# Shaping an antibody against a bacterial copper-binding protein

The target is a four-helix bundle copper-binding protein from Sphingobacterium, or possibly one domain of it, and the binder is an antibody Fv. Every structure and outcome here comes from computation, with nothing measured at the bench.

Target sequence: MAYDELVKRCIDLCQQCETACLTCADACLNEKDIDMLRDCIKTDLECAEICGVTARILALNGDFQKDIVRLCQQLCEACAEECEKHAGHGMEHCEACAKACRACAEACKKLVA

Starting design: VH: EVQLQQSGTVLARPGASVKMSCKASGYTFTKYFIHWVKQRPGQGLEWIGTINPKNGGTSYNQKFKGKAKLTAVTSASTAYMEVSSLTNEDSAVYYCTRTIDGPPGGFYYWGQGTSVTVSS VL: DVLMTQTPLSLPVSLGDQASISCRSSQSLDTSSGTIYVEWYLQKPGQSPKLLIYKASNRASGVPDRFSGSGSGTDFTLKISRVEAEDLGVYYCFQAGGSFTFGGGTKLEIK

Co-folded model of the target and the binder:
Amino acid sequence: MAYDELVKRCIDLCQQCETACLTCADACLNEKDIDMLRDCIKTDLECAEICGVTARILALNGDFQKDIVRLCQQLCEACAEECEKHAGHGMEHCEACAKACRACAEACKKLVA
Amino acid sequence: EVQLQQSGTVLARPGASVKMSCKASGYTFTKYFIHWVKQRPGQGLEWIGTINPKNGGTSYNQKFKGKAKLTAVTSASTAYMEVSSLTNEDSAVYYCTRTIDGPPGGFYYWGQGTSVTVSS
Amino acid sequence: DVLMTQTPLSLPVSLGDQASISCRSSQSLDTSSGTIYVEWYLQKPGQSPKLLIYKASNRASGVPDRFSGSGSGTDFTLKISRVEAEDLGVYYCFQAGGSFTFGGGTKLEIK
Repeated sequence: MAYDELVKRCIDLCQQCETACLTCADACLNEKDIDMLRDCIKTDLECAEICGVTARILALNGDFQKDIVRLCQQLCEACAEECEKHAGHGMEHCEACAKACRACAEACKKLVA
Repeated sequence: EVQLQQSGTVLARPGASVKMSCKASGYTFTKYFIHWVKQRPGQGLEWIGTINPKNGGTSYNQKFKGKAKLTAVTSASTAYMEVSSLTNEDSAVYYCTRTIDGPPGGFYYWGQGTSVTVSS
Repeated sequence: DVLMTQTPLSLPVSLGDQASISCRSSQSLDTSSGTIYVEWYLQKPGQSPKLLIYKASNRASGVPDRFSGSGSGTDFTLKISRVEAEDLGVYYCFQAGGSFTFGGGTKLEIK
């Protein structure tokens, strides 16, 4: 796949991941047992921030785009791992968030390979 | 290999407390929750609560709030459950359990159970 | 809380028979993602429960293909295509759709 096509896919998946992480953080805040979810909320918020910035820097064709994409991959992988602890036990938003983070992390990985 | 090793049989008096342990090995203790399940003699299974070993966060079945207390010591890779104000209804086998690896869920790894008998 | 009602309470079989165990929830367990968090467990006398089925229809690692799970909404079924002696024990359904609730159990026993 050409680099420009990888960039377009990475932008798209970063935007989807940003939204999924914010949706998940909000849903987690509405759960009764928020103490179980503190790390999930924190990683959602961190991942949303990096995904938003990464999509914008890629759209600008920024000089440091590969450095930020590598960091985005790391944060997406961490967020996915945390959300996956909650998936499968009644938390649909965590399952959706984990899937979005894994897809974004894979797109980031391919772009910097 | 993943193992959950539970503490031994307890004989207790009514009104006392019991604290039992669940020692984990074969994986990174903080990556997975520990769940606790009660089974009275000749009866079914009942979820008590869940602990996140990374931050100590807990979720309880409403029936067991104030009855059971879940804690974890990460340096020892051990989860604990304390059951207080014991009555005959608390006589049971108590299991700790962990989900299967990855996102699919399901309690795949089980401890051998801790038998608690409350005698009057 | 979501109640899980199992039928039958006892299921006598001969070895080699097909067995079918039903579990009904007090409310729909369908999710917007399509995932259904229903599980099946077998407990043999003196042993810990063993996971058989997760997400309604997926066999856990090491579970023979004679076990199958199905269902949606409020109705769930575990089938055993050819009962073996090692399959005897008590079967529990379980839901994780918002709280965690086990069914009351079904004892699979020789006639």

Numbering runs sequentially along each chain. Antibody residues carry H: for heavy or L: for light, and residues without a prefix belong to the target.

The starting design sits across the target's loop from G88 to M91 and the helices around it. The first two heavy-chain CDRs cover M36, D39, K85 and H86, while CDR-H3 and CDR-L3 meet at H89. CDR-L1 and CDR-L2 reach the acidic pair E92 and E95. Each variant is built on, and compared with, the best design so far, called the working design.

1. The first mutation is T to I at position H:50, in CDR-H2, where the threonine rests against M36. Predicted affinity is essentially unchanged, so the threonine stays. Isoleucine makes the same contact, which suggests that this spot accepts either branched side chain and has little use for the hydroxyl.

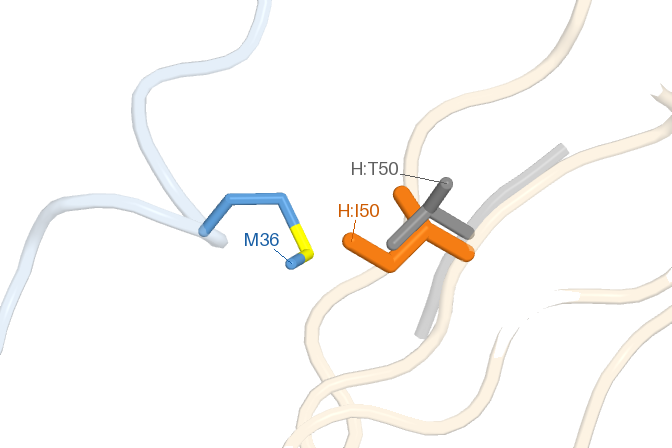
T to I at H:50 beside M36, with the old side chain in gray, the new one in orange and target residues in blue. Here and below, any dashes link polar atoms that lie close in one sampled model; some don't hold up in repeat predictions, and the text doesn't count them.

2. Two mutations come together: F to L at position H:33 and T to L at position H:99. The CDR-H1 phenylalanine lies against M36, K85 and H86, while the CDR-H3 threonine only grazes H89. The pair outperforms in silico and becomes the working design. H:L33 keeps K85 and H86, and H:L99 now packs against H89. Elsewhere, L:E39 reaches H89 and H:N52 gains hydrogen bonds to E82 and K85, though H:K31 loses its salt bridge to E81. A snugger enclosure for H89 may help, but the two leucines share the credit.

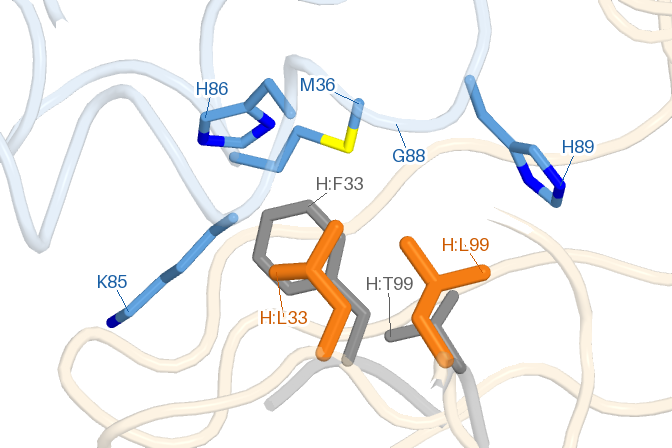
F to L at H:33 and T to L at H:99, with M36, K85, H86, G88 and H89.

3. This variant combines N to L at position H:52 with A to E at position L:96. The asparagine hydrogen-bonds to E82, K85 and the M36 backbone, and the CDR-L3 alanine sits against H89. Predicted affinity decreases sharply, and both mutations are dropped. No reliable bound arrangement emerges, leaving no new contacts to inspect. Leucine cannot make those side-chain hydrogen bonds, and glutamate may crowd H89, so either could be responsible.

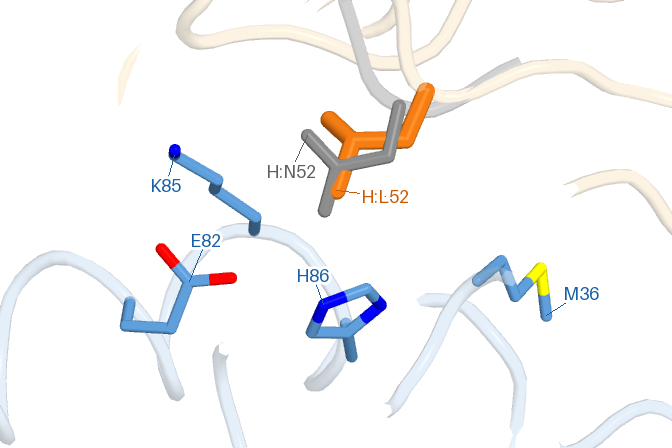
N to L at H:52, with M36, E82, K85 and H86.

4. Next is F to H at position L:100, a CDR-L3 residue that packs against H89. The mutation is predicted to strengthen binding and joins the working design. Histidine keeps the contact, while H:S59 slips away from M36. A smaller, more polar ring may be a better neighbor for the target's histidine, although no new contact accounts for the gain.

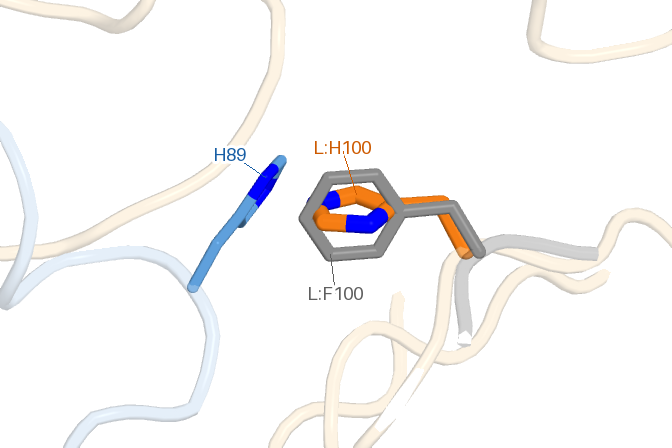
F to H at L:100, next to H89.

5. Histidine is tried on the heavy chain too, with L to H at position H:99, where leucine touches G88 and H89. This one underperforms in silico, and the leucine is retained. The new ring meets H89 but loses G88, while H:K54 picks up contact with D39. Leucine's nonpolar shape probably fills this side of the pocket better.

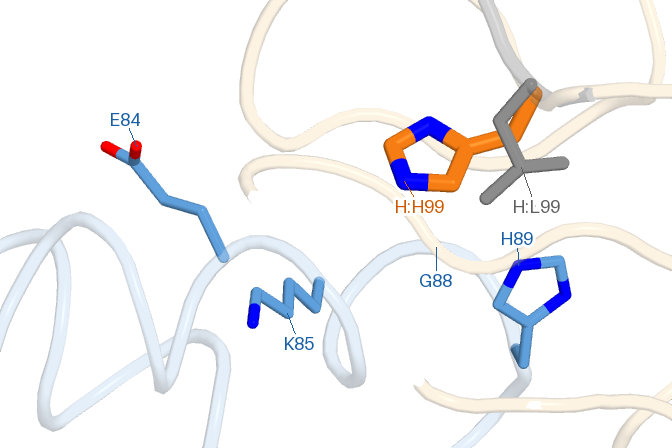
L to H at H:99, with E84, K85, G88 and H89.

6. In CDR-H2, the mutation is N to Y at position H:55. The asparagine lies against D39, and its backbone hydrogen-bonds to R38. The change is predicted to weaken binding and is set aside. Tyrosine still touches D39 and H:S59 regains M36, but the bond to R38 disappears. Asparagine readily adopts unusual backbone angles in turns, which may matter here.

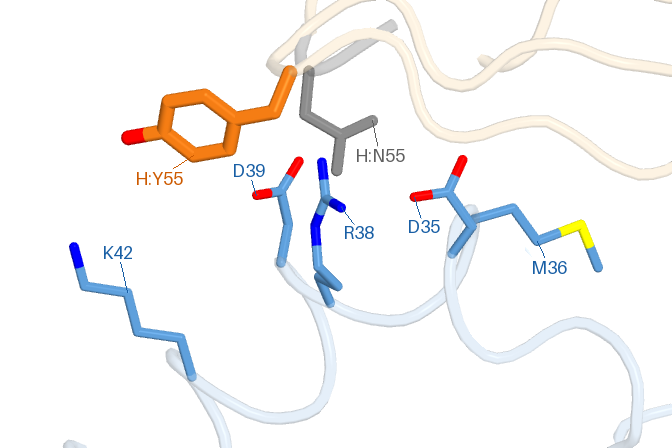
N to Y at H:55, with D35, M36, R38, D39 and K42.

7. This variant pairs P to L at position H:103 with G to K at position L:97. The CDR-H3 proline just brushes A87 and G88, and the CDR-L3 glycine does the same to G90. Together they are predicted to be tolerated, with no clear gain, and neither is kept. H:L103 reaches E84, E95 and K99, whereas L:K97 finds no lasting partner. The added packing may be worth little, or the lysine may offset it.

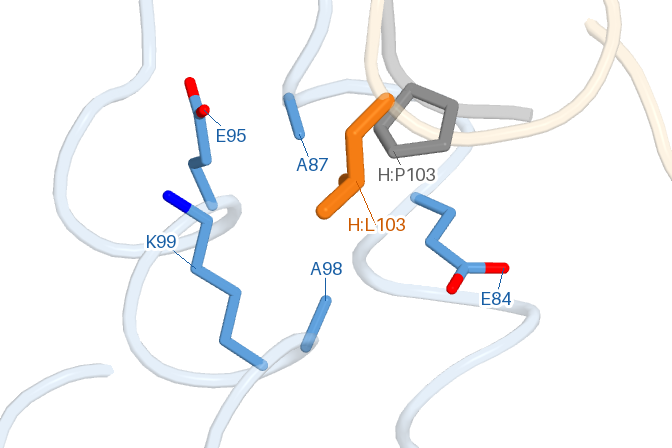
P to L at H:103, with E84, A87, E95, A98 and K99.

8. Two conservative mutations follow: L to I at position H:99 and Y to F at position L:37. The leucine contacts G88 and H89, and the CDR-L1 tyrosine lies along G88, H89 and G90 while hydrogen-bonding to E95. Predicted affinity decreases, so the working design stands. Isoleucine loses G88, and phenylalanine loses both H89 and the bond to E95. L:T31 and L:S32 also give up contacts with E92. The missing hydroxyl plausibly loosens CDR-L1, but the isoleucine may contribute too.

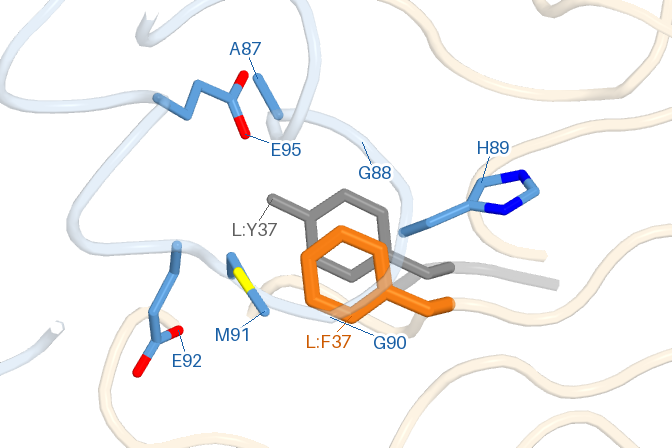
Y to F at L:37, with the target stretch from A87 to E92 and with E95.

9. The asparagine beside R38 and D39 changes again, with N to S at position H:55. Serine is predicted to be damaging and is not adopted. It hydrogen-bonds to D39 through both backbone and side chain, yet the R38 bond goes. Farther off, H:L99 loses G88 and L:S32 loses a backbone bond to E92. With both a larger and a smaller residue falling short, asparagine's particular geometry seems to matter.

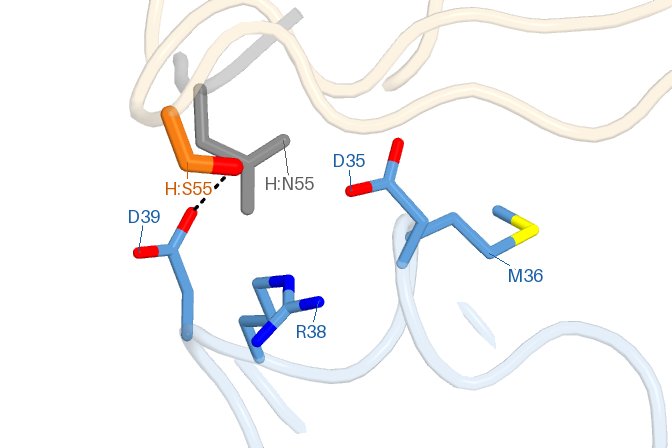
N to S at H:55, with D35, M36, R38 and D39.

10. In CDR-H3 comes G to T at position H:106, where glycine skims G88 and H89. The variant underperforms in silico, and glycine remains. Threonine hardly reaches H89, and although L:Y37 gains E92, H:L33 loses M36, H:L99 loses G88 and L:S32 loses its backbone bond to E92. Such scattered losses suggest that a branched side chain here nudges the whole fit.

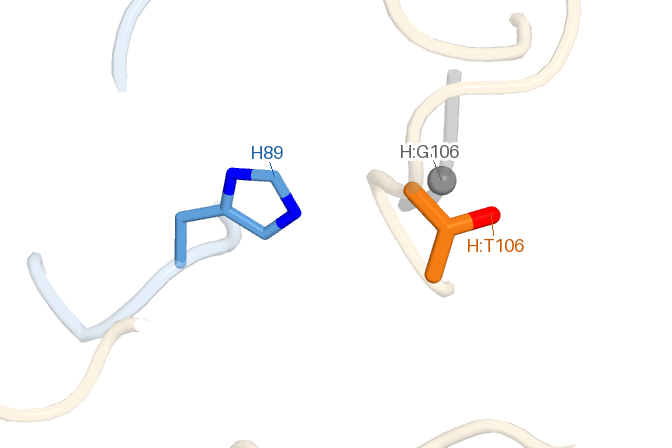
G to T at H:106, near H89.

11. Four mutations arrive at once: L to I at position H:33, G to E at position H:57, G to S at position H:106 and F to D at position L:94. The leucine contacts M36, K85 and H86, and the phenylalanine packs against H89. H:G57 lightly touches D35, M36 and R38, as H:G106 does G88 and H89. The set is predicted to be severely damaging and is discarded. The complex cannot be placed with confidence, so any explanation is tentative. Swapping a ring beside H89 for a charge is one suspect, and putting glutamate near D35 is another.

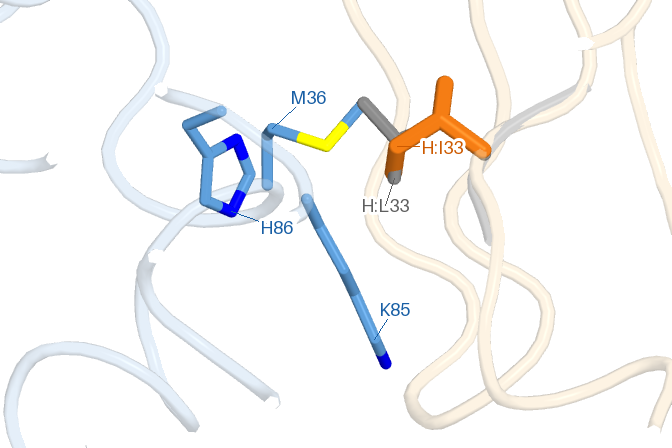
L to I at H:33, with the variant overlaid on the earlier design's pose beside M36, K85 and H86.

12. This heavy-chain variant carries Y to H at position H:32, N to D at position H:52, P to L at position H:103 and P to Q at position H:104. The tyrosine grazes K85, and the asparagine touches M36 and hydrogen-bonds to E82 and K85. H:P103 brushes A87 and G88, while H:P104 has no steady partner. Predicted affinity increases, and all four enter the working design. H:D52 forms a salt bridge with K85, despite sitting near the like charges of D39 and E82. H:L103 again meets E84, E95 and K99, while H:H32 and H:Q104 add no contacts. The salt bridge is an appealing explanation, but no variant isolates it.

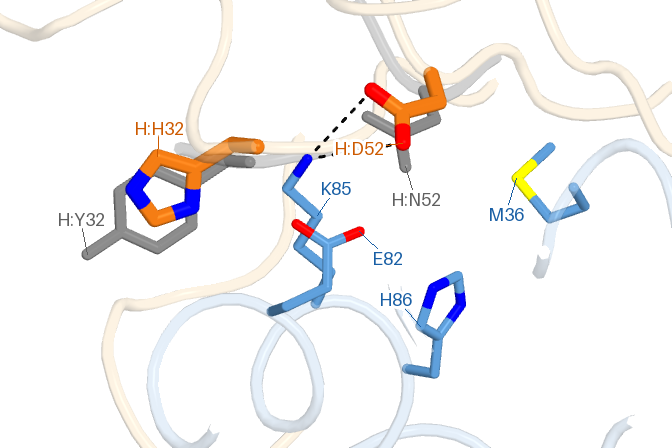
N to D at H:52 and Y to H at H:32, with M36, E82, K85 and H86.

13. The next set is L to I at position H:33, L to K at position H:99, F to K at position H:107 and S to D at position L:32. H:L33 rests on M36, K85 and H86, H:L99 and H:F107 flank H89, and the serine hydrogen-bonds to E92. The combination is predicted to weaken binding, and none of it is kept. Isoleucine loses H86, H:K99 scarcely touches H89, and H:K107 makes no stable contact. L:E39 and L:F94 lose H89 as well, and L:D32 puts a negative charge beside E92. A dismantled pocket and charge repulsion could both play a part.

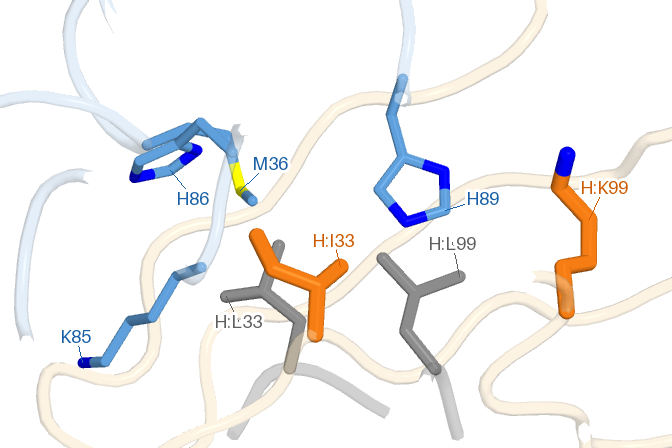
L to I at H:33 and L to K at H:99, with M36, K85, H86 and H89.

14. Here the mutations are H to D at position H:32, G to K at position H:57, S to F at position H:59 and L to Y at position H:103. The histidine skims K85, the glycine skims D35 and M36, and the serine hydrogen-bonds to D33. The leucine lies against E84, E95 and K99. In silico the variant underperforms, leaving the working design as it is. H:D32 and H:Y103 have the same partners as their predecessors. H:K57 packs against D35 and M36 but approaches the positive R38, and H:F59 trades the hydrogen bond for packing on K32, D33 and M36. L:H100 also loses H89. The extra bulk in CDR-H2 may be shifting the antibody away from better contacts.

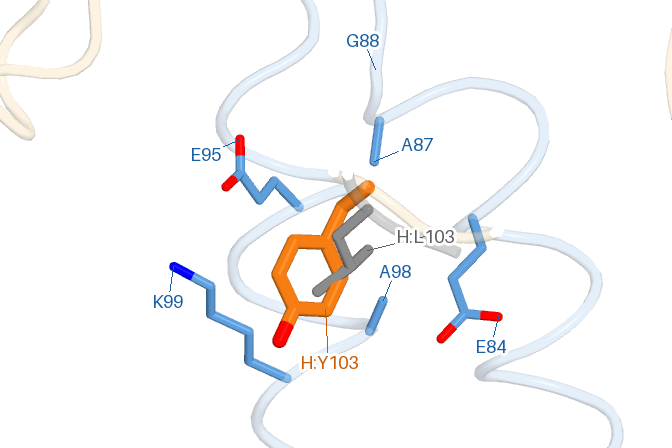
L to Y at H:103, with E84, A87, G88, E95, A98 and K99.

15. One mutation falls on each chain: N to R at position H:55 and K to I at position L:55. The asparagine now hydrogen-bonds to D39, and the CDR-L2 lysine forms a salt bridge with E95. Predicted affinity decreases, so both are left behind. Arginine makes a salt bridge with D39 but comes close to the positive K42. Isoleucine has no steady contact, and L:S33 and L:Y37 let go of E92. The new charge pair, along with new hydrogen bonds to A87 and G88, apparently does not make up for these costs.

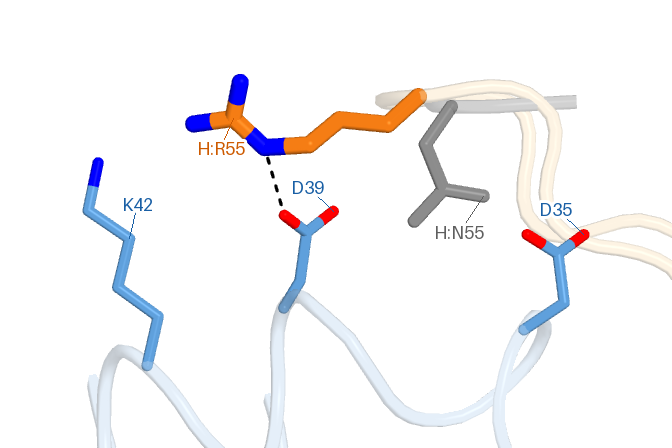
N to R at H:55, with D35, D39 and K42.

16. In CDR-L3, the mutation is G to N at position L:97, where glycine makes only glancing contact with G90. It is predicted to be tolerated without benefit, and glycine is kept. Asparagine touches G90 just as lightly, while H:T50 regains M36. As with the earlier lysine, a side chain here seems to find little to engage.

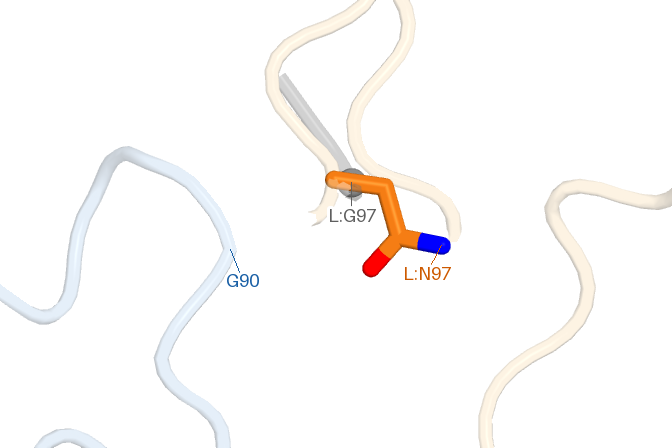
G to N at L:97, near G90.

The best design overall is variant 12, which carries forward the mutations of variants 2 and 4. It has H:H32, H:L33, H:D52, H:L99, H:L103, H:Q104 and L:H100. It outperforms the start by a large margin in silico, although confidence in its modelled interface is only moderate.

Final design: VH: EVQLQQSGTVLARPGASVKMSCKASGYTFTKHLIHWVKQRPGQGLEWIGTIDPKNGGTSYNQKFKGKAKLTAVTSASTAYMEVSSLTNEDSAVYYCTRLIDGLQGGFYYWGQGTSVTVSS VL: DVLMTQTPLSLPVSLGDQASISCRSSQSLDTSSGTIYVEWYLQKPGQSPKLLIYKASNRASGVPDRFSGSGSGTDFTLKISRVEAEDLGVYYCFQAGGSHTFGGGTKLEIK

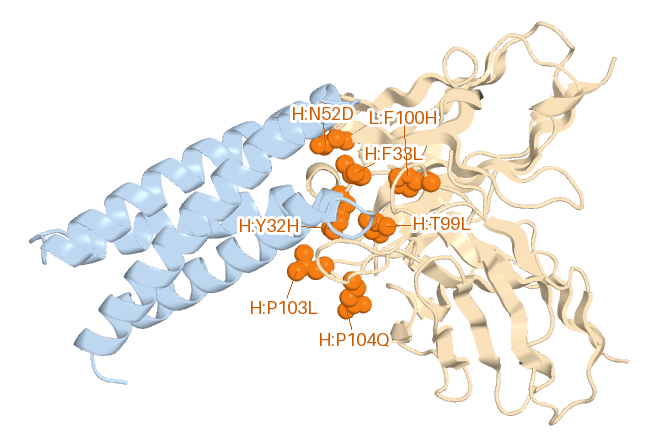
The whole final complex, with the target in pale blue, the binder in pale orange and side chains that differ from the start as orange spheres.

Above all, the predictions favor a close-fitting pocket around H89. It is lined by leucine at H:99, phenylalanines at H:107 and L:94, a small alanine at L:96 and histidine at L:100, with L:E39 supplying a hydrogen bond. Glycine is preferred to threonine at neighboring H:106. Every variant that adds a charged residue to this lining fares worse, though each carries other mutations too.

At E92 and E95, the predictions favor hydrogen-bond donors and a positive charge: the hydroxyls of L:T31, L:S32, L:S33 and L:Y37, and the lysine at L:55. On the heavy-chain side, they favor leucine at H:33 against M36, K85 and H86, a short polar or acidic residue at H:52 facing K85, and asparagine at H:55 beside D39. H:L103 adds packing of uncertain value, while H:50 and L:97 show some tolerance. They argue for caution with acid beside E92, bulk at H:57 and H:59, and positive charges that reach an aspartate only by approaching R38 or K42.